The target is a Cas6b C-terminal domain-containing protein from Bacteroidota: MKKLRLLSVSFDSHLQPWDLPKFRGAVARKVGLEHEWFHNHDNSEASPDPSKGGEMGDGENTPFGAGAGKPRYHHRYPLIQYKIDTHGRQMRPMLLCLDDCIEEAHHFFSQADWSLRIGDQVHDMRIARLHVDQINLNVWEQPFTYRLHKWRALNSENFKEWQQMDGLAEKYAFLENILAANILSFARGVGWTLDKRFEVKITRLQKEEWVSFKRIKVLAFTVEFKVNISLPEYIGLGQGAGEGFGVVRRQSIPNKNQRPE

The starting binder is a 122-residue nanobody: EVQLVESGGGLVQAGGSLRLFCAASGFTFSDYNMAWLRQAPGKRREWVAMIFKNGKAFYADSVKDRFTISRDNAKNTVSLQMNSLKPEDTAIYFCAAARKLAFGFEDDYDHWGQGTQVTVSS

The two are predicted to dock like this:
């Protein structure tokens, strides 16, 4: 069992989902280049370091400070994530901070001026909603039901494999294996070592759509699934997890034995 | 020795107002974020408001627009003005101090007061 700390902050502004990369960039500039958790997670346009172990990329001669101090991107589960909060049918920019990276969020909250330039507009980042929680991550006896929104499940290689599939059962099994791997990536990222097997069952493939991201189109799925793991609401899974893709939402009110506290 | 001493609690009618005070000593007050948390009977302690060392204030949704947190670094005090009080505001109110970003994460607070009772009758 892992006790996961979660901070979510929604700002009283309006932001379209396609502007999330600009929101991330604005926050990262405000806090400074040395604060890598704001910059280096969930990079689909990766620098030459593709390591799955959460380490920094290599393939550049100067990792930091060799001039402009540009941070290196790396491929690890993002503990600081950028979302759109849709509570009350609003579209508010949201910062989600997990576990030890809650302390990193102080770099933003310690700023005297929270104004951010996002695209052509300056946003006064006043807080609309703030939520804090501690979630017991475990492999439970009974499954929980989730919806996964705009899930970027496929890389270029398994997209080719996906295109060759004919059967619905084969497609579900393929996606279930990828989703299990994405959940394990989350678990590794928050320092949770599982000692039990878990099962993922996709119960509905609701949507398959092409979505614009940084001037390219990416294939995204919206699925309903069951897993006997207490996943936090709003975390990202899969590619783009830190930038509004693969967003986990709870589908039902679980009984008290299934609800994380 | 570090001390946080709350005062100003009591019994008040619904719709009424109350002002809590917290006097701090034994640490460099201006280096700390200050907060109020509350615990109703049979419930876990919940975060109410925080004022950062830079003077910016944050509120839980349940008290936003009704409560105002403020600090006076010259007097080493933090206060909570509570307006439009409701029976569900009944709780023990705790003053707390943190160098970290703490909000509702109780283990991140460095110093705690003993609490002051607020009772809102209908």

The site spans a helix and neighbouring strands of the target. It offers a hydrophobic patch, including Leu7, Phe109, Trp114, Ile127, Leu130 and Val132, alongside the charged Arg5 and Glu103 and a loop running from Gln111 to Trp114. The nanobody meets it with its CDR2 and CDR3 loops and some framework residues.

All structures and binding outcomes here are computed, and none is measured. Each mutant is made from, and compared with, the working design, meaning the best so far. Mutations are always in the binder.

## Phe52Gly+Phe103Met

In CDR2, Phe52 rests on target Phe109, while Phe103 in CDR3 lies against target Leu7, Leu130 and Val132. Replacing both reduces predicted binding. The mutant cannot be placed reliably on the target. Lost hydrophobic contact is a likely cause, though either mutation could be responsible.

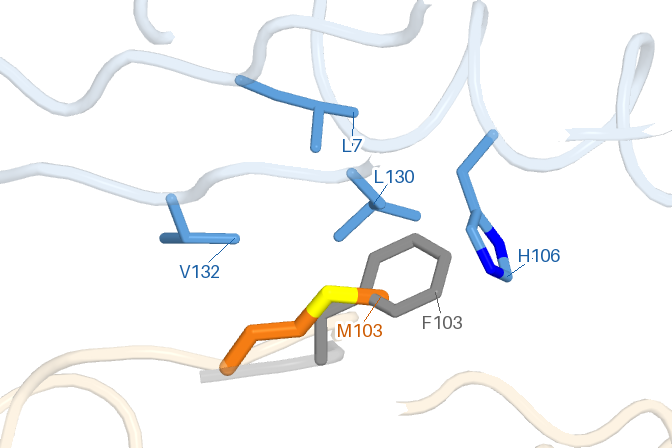
Phe103Met near target Leu7, Leu130 and Val132, with the old side chain gray, the new one orange and target residues blue. The close-ups each come from a single predicted structure, whose polar contacts are dashed; the description keeps to bonds found in a majority of the models.

## Phe52Arg+Phe58Tyr

This pair puts a charge at position 52, beside target Phe109, and adds a hydroxyl to CDR2's Phe58, which touches target Phe109, Trp114 and Ile127. The result is a poorer predicted binder with no dependable pose. Both mutations add polarity, which may suit this oily surface badly.

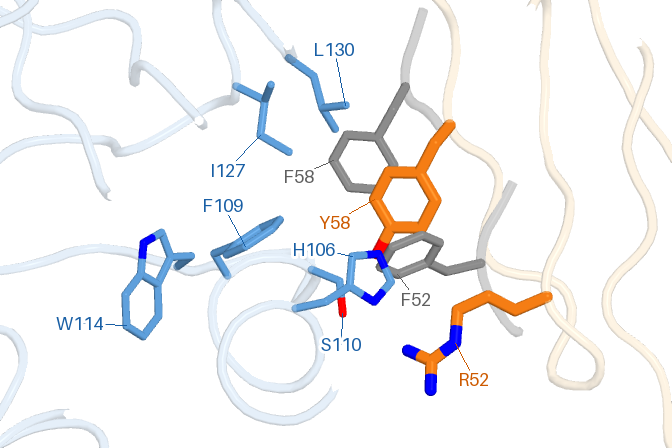
Phe52Arg+Phe58Tyr near target Phe109, Trp114 and Ile127.

## Phe105Ser

CDR3's Phe105 contacts target Arg5, Ile102 and Val132. With serine in its place, predicted binding is reduced and the binder's position becomes uncertain. A small polar side chain probably cannot fill the space the ring occupies.

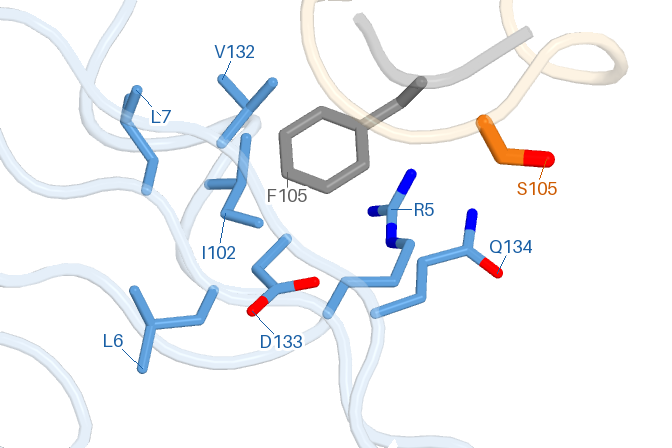
Phe105Ser, overlaid on the working design's pose, near target Arg5, Ile102 and Val132.

## Lys56Trp

Lys56 in CDR2 lies along target Trp114. Tryptophan here improves predicted binding, and this becomes the working design. The new ring also meets Trp114, perhaps offering it a broader surface. Elsewhere, binder Phe58 gains contact with target Leu130, while binder Asn54 loses its hydrogen bond to the backbone of target Gln111.

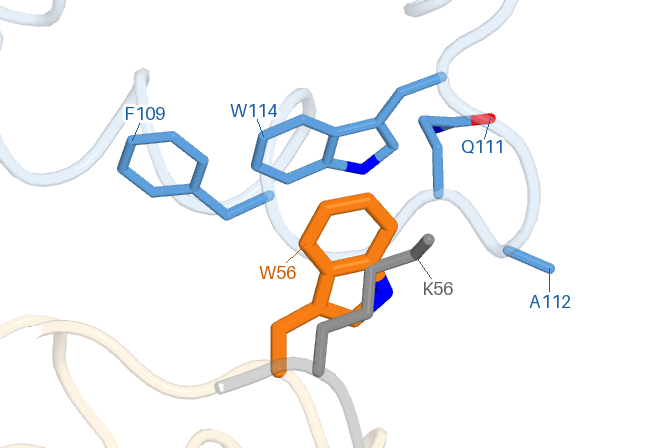
Lys56Trp near target Phe109, Gln111 and Trp114.

## Phe52Val+Trp56Arg

Two CDR2 rings are replaced: Phe52, against target Phe109, and the new Trp56, against target Trp114. This mutant is a better predicted binder, so both mutations carry forward.

Arg56 keeps the Trp114 contact and hydrogen-bonds to the backbone of target Gln111 and Ala112. Arginine plausibly suits this loop because it can lie against a ring while donating hydrogen bonds to carbonyls. Val52 makes no consistent contact, and binder Leu101 loses target Ala105. The two mutations' shares of the gain cannot be separated.

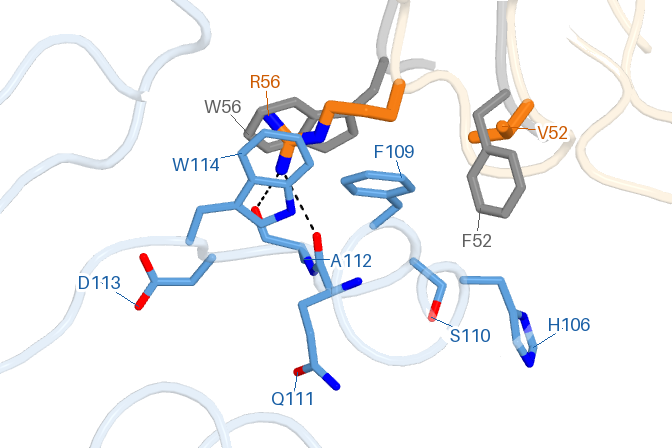
Phe52Val+Trp56Arg near target Phe109, Gln111, Ala112 and Trp114.

## Phe58Tyr

Phe58, now touching target Phe109, Trp114, Ile127 and Leu130, is changed on its own. Predicted binding is reduced. Tyr58 keeps Ile127 and Leu130 and hydrogen-bonds to target His106, but leaves both aromatic partners. Binder Arg56 also loses its bond to target Ala112, and binder Leu101 its contact with Phe109. The new hydrogen bond apparently does not repay the disturbed packing.

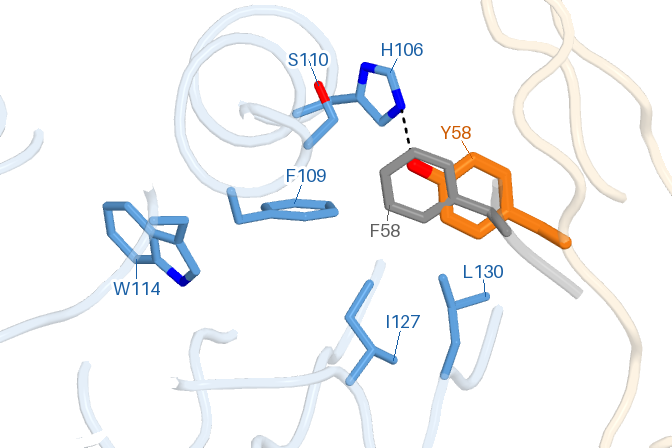
Phe58Tyr near target His106, Phe109, Trp114 and Ile127.

## Phe103Val

Valine replaces the CDR3 ring that bridges target Leu7, Leu130 and Val132. Predicted binding is sharply reduced, and no trustworthy pose emerges. Valine is hydrophobic too, so this position seems to need size and reach as well.

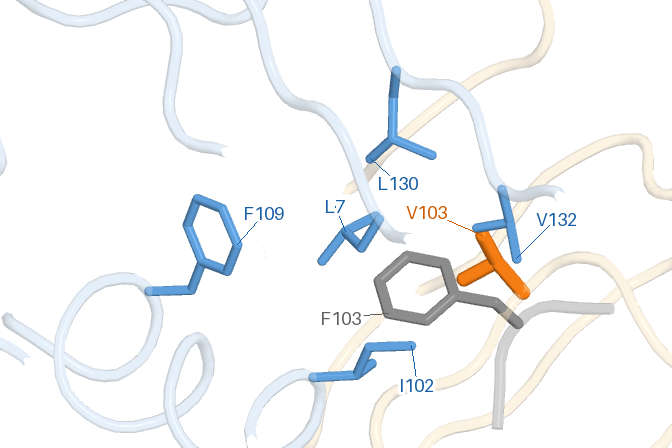
Phe103Val near target Leu7, Leu130 and Val132.

## Val52Leu+Asp108Leu

Val52 has no regular partner, while CDR3's Asp108 forms a salt bridge with target Arg5. Leucine at both improves predicted binding, giving a working design with Leu52, Arg56 and Leu108.

Leu52 reaches target Phe109, and Leu108 lies against Arg5. Binder Lys64 gains hydrogen bonds to the backbone of target Ile127 and Ala128, and binder Leu101 recovers target Ala105. The gain may come from filling space at 52, from removing an acid that sits near target Glu103 in the starting design, or from both.

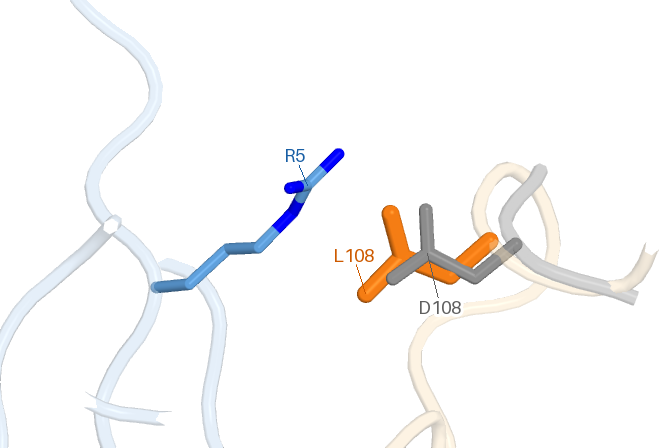
Asp108Leu beside target Arg5.

## Lys100Glu+Leu101Thr

In CDR3, Lys100 touches target Glu103. Leu101 hydrogen-bonds to the same residue through its backbone and lies across target Glu103, Ala105, His106 and Phe109. Changing both gives a much poorer predicted binder.

Glu100 brings a negative charge close to Glu103. Thr101 hydrogen-bonds to His106 and keeps Phe109, but gives up Glu103 and Ala105. Charge repulsion and thinner coverage of the helix may both contribute.

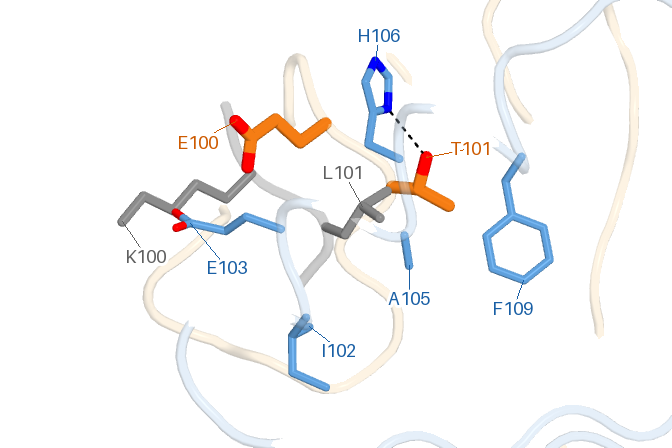
Lys100Glu+Leu101Thr near target Glu103, Ala105, His106 and Phe109.

## Leu101Asn+Leu108Tyr

Leu101, on the target helix, becomes a polar residue of similar size, and Leu108, against target Arg5, becomes aromatic. Predicted binding is greatly reduced. Asn101 retains only target His106, whereas Tyr108 touches target Arg5 and Glu103. Binder Phe103 also loses target Val132. Lost packing at 101 looks the likelier cause, though the pair does not isolate it.

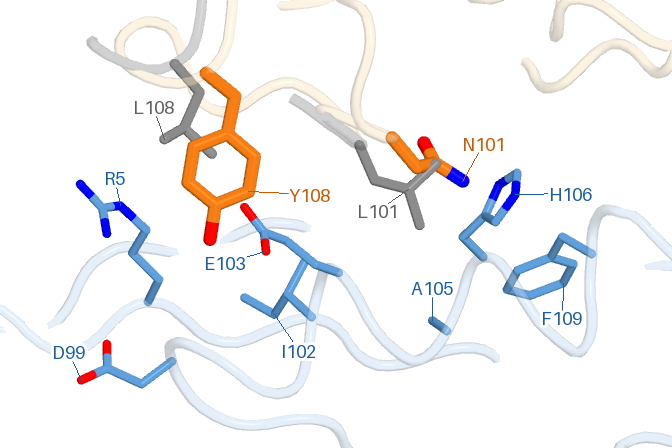
Leu101Asn+Leu108Tyr near target Arg5, Glu103 and His106.

## Leu101Tyr+Phe105Asp

Here the helix-facing Leu101 grows into a ring, and an acid replaces Phe105 beside target Arg5, Ile102 and Val132. The mutant is a far poorer predicted binder, with no reliable placement. Tyrosine may crowd the helix, and aspartate probably suits its hydrophobic neighbours poorly despite the nearby arginine.

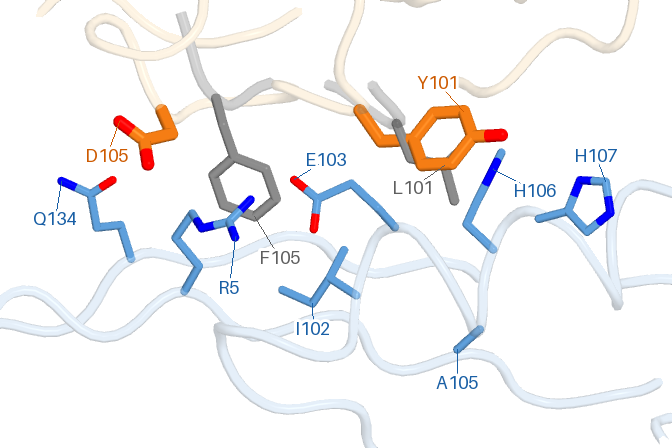
Leu101Tyr+Phe105Asp near target Arg5, Ile102 and His106.

## Asn54Thr+Arg56Tyr

Both CDR2 residues hydrogen-bond to the target backbone, Asn54 at Ser110 and Arg56 at Gln111 and Ala112. Substituting them reduces predicted binding. Thr54 touches Ser110 and Tyr56 meets target Trp114 and Ile127, but those hydrogen bonds are gone, and binder Phe58 loses Trp114. Tryptophan outranks lysine at 56, so the missing bonds seem a better explanation than any intolerance of rings.

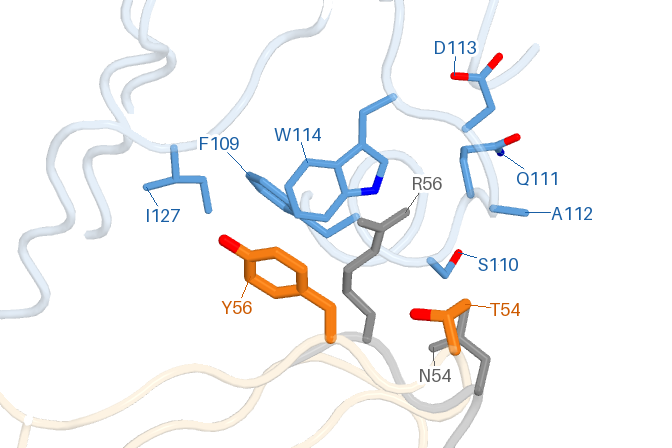
Asn54Thr+Arg56Tyr near target Ser110, Gln111, Ala112 and Trp114.

## Asn54Leu+Asp107Glu

Asn54, bonded to target Ser110, turns hydrophobic, while CDR3's Asp107, salt-bridged to target Arg5, lengthens by one carbon. Predicted binding is reduced. Each new side chain only grazes its partner, and binder Leu108 loses Arg5 too. Leucine's side chain cannot hydrogen-bond, and glutamate may have the wrong reach despite keeping the charge.

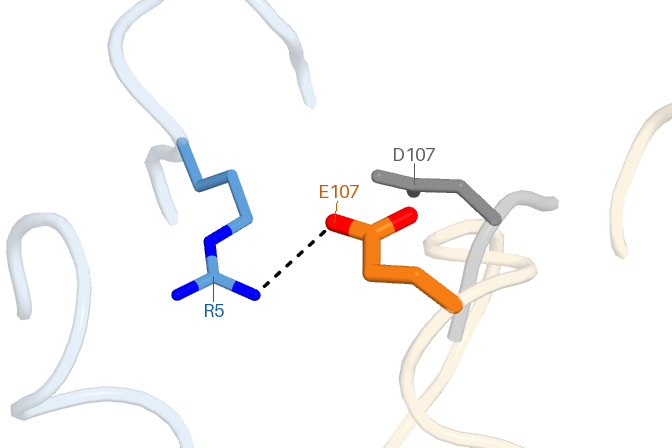
Asp107Glu beside target Arg5.

## Leu101Arg+Leu108Tyr

Arginine takes Leu101's place on the target helix, and tyrosine replaces Leu108 beside target Arg5. The outcome is a much poorer predicted binder.

Arg101 forms a salt bridge with target Glu103 and hydrogen bonds to target His106, His107 and Ser110, while Tyr108 keeps Arg5. However, position 101 leaves target Ala105 and Phe109, and CDR2 loses contacts at Leu52, Asn54 and Arg56. Polar bonds must compete with water, and these may not offset the lost packing.

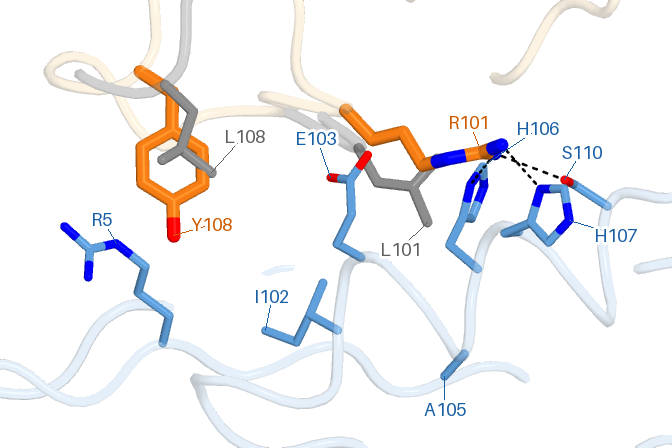
Leu101Arg+Leu108Tyr near target Arg5, Glu103, His106 and Ser110.

## Phe103Thr+Asp107Leu

Phe103 now contacts target Leu7, Phe109, Leu130 and Val132, and Asp107 pairs with target Arg5. Without them, predicted binding is far lower and the pose is unresolved. This fits the apparent need for bulk at 103, although removing the acid may add to the loss.

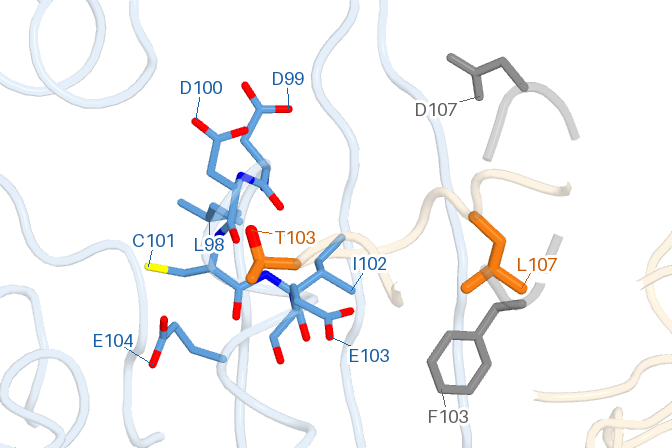
Phe103Thr+Asp107Leu, overlaid on the working design's pose, with target residues Leu98 to Glu104.

## Lys100Arg+Phe105Ser

Lys100, next to target Glu103, stays positive, while Phe105, against target Arg5, Ile102 and Val132, shrinks. Predicted binding is strongly reduced. Arg100 forms a salt bridge with Glu103 but also approaches the like-charged Arg5. Ser105 hydrogen-bonds to Arg5 and loses Ile102 and Val132, and binder Asp107 loses its salt bridge. Since Phe105Ser is unfavorable alone, it probably explains part of the drop.

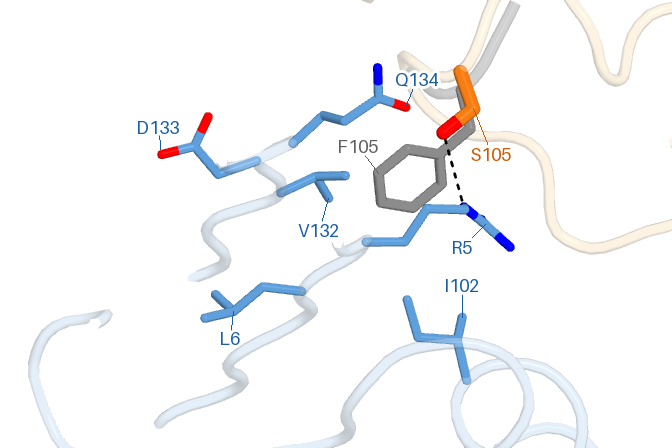
Phe105Ser near target Arg5, Ile102 and Val132.

## Leu52Phe

Leu52, against target Phe109, returns to the starting phenylalanine. This single mutation makes a far poorer predicted binder. The ring still touches Phe109, so its own contacts do not explain the result. Hydrogen bonds disappear elsewhere, from binder Arg56, Asp61 and Leu101 to target Gln111, Leu130 and Glu103 respectively, suggesting that the extra bulk shifts how the nanobody sits.

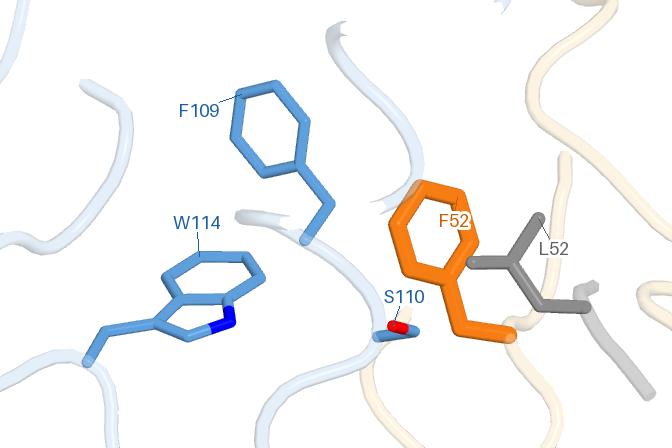
Leu52Phe near target Phe109, Ser110 and Trp114.

## The resulting design

The highest-ranked variant is Phe52Leu+Lys56Arg+Asp108Leu, a far better predicted binder than the start, with a confidently modelled interface.

Its sequence is: EVQLVESGGGLVQAGGSLRLFCAASGFTFSDYNMAWLRQAPGKRREWVAMILKNGRAFYADSVKDRFTISRDNAKNTVSLQMNSLKPEDTAIYFCAAARKLAFGFEDLYDHWGQGTQVTVSS

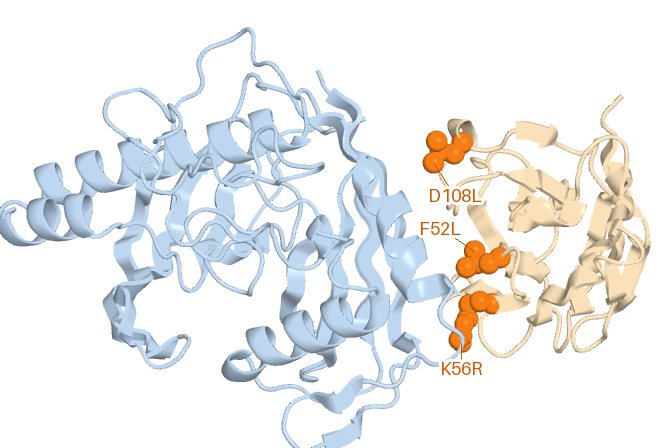
The final complex, with the target pale blue, the binder pale orange and the side chains that differ from the start as orange spheres.

## What this target wants

The predictions favor a hydrophobic core of well-fitted side chains. Binder Phe58 covers target Phe109, Trp114, Ile127 and Leu130. In CDR3, Leu101 lies along the helix, Phe103 spans helix and strands, and Phe105 reaches target Ile102 and Val132. At binder position 52, leucine is strongly preferred to phenylalanine in the final setting.

Around that core, they favor binder Asn54 and Arg56 for bonding to the target backbone, Lys100 beside target Glu103, and Asp107 with Leu108 at target Arg5. These preferences come from paired mutations and are less certain. The framework's Trp47, Asp61 and Lys64 contact the target strand from Ile127 to Leu130, but are untested.

The predictions argue against shrinking binder Phe103 or Phe105 and against adding a hydroxyl at 58. More tentatively, they disfavor polar or bulky replacements for Leu101 and an acid at 100. New hydrogen bonds and salt bridges do not improve predicted binding here when they come at the expense of core packing.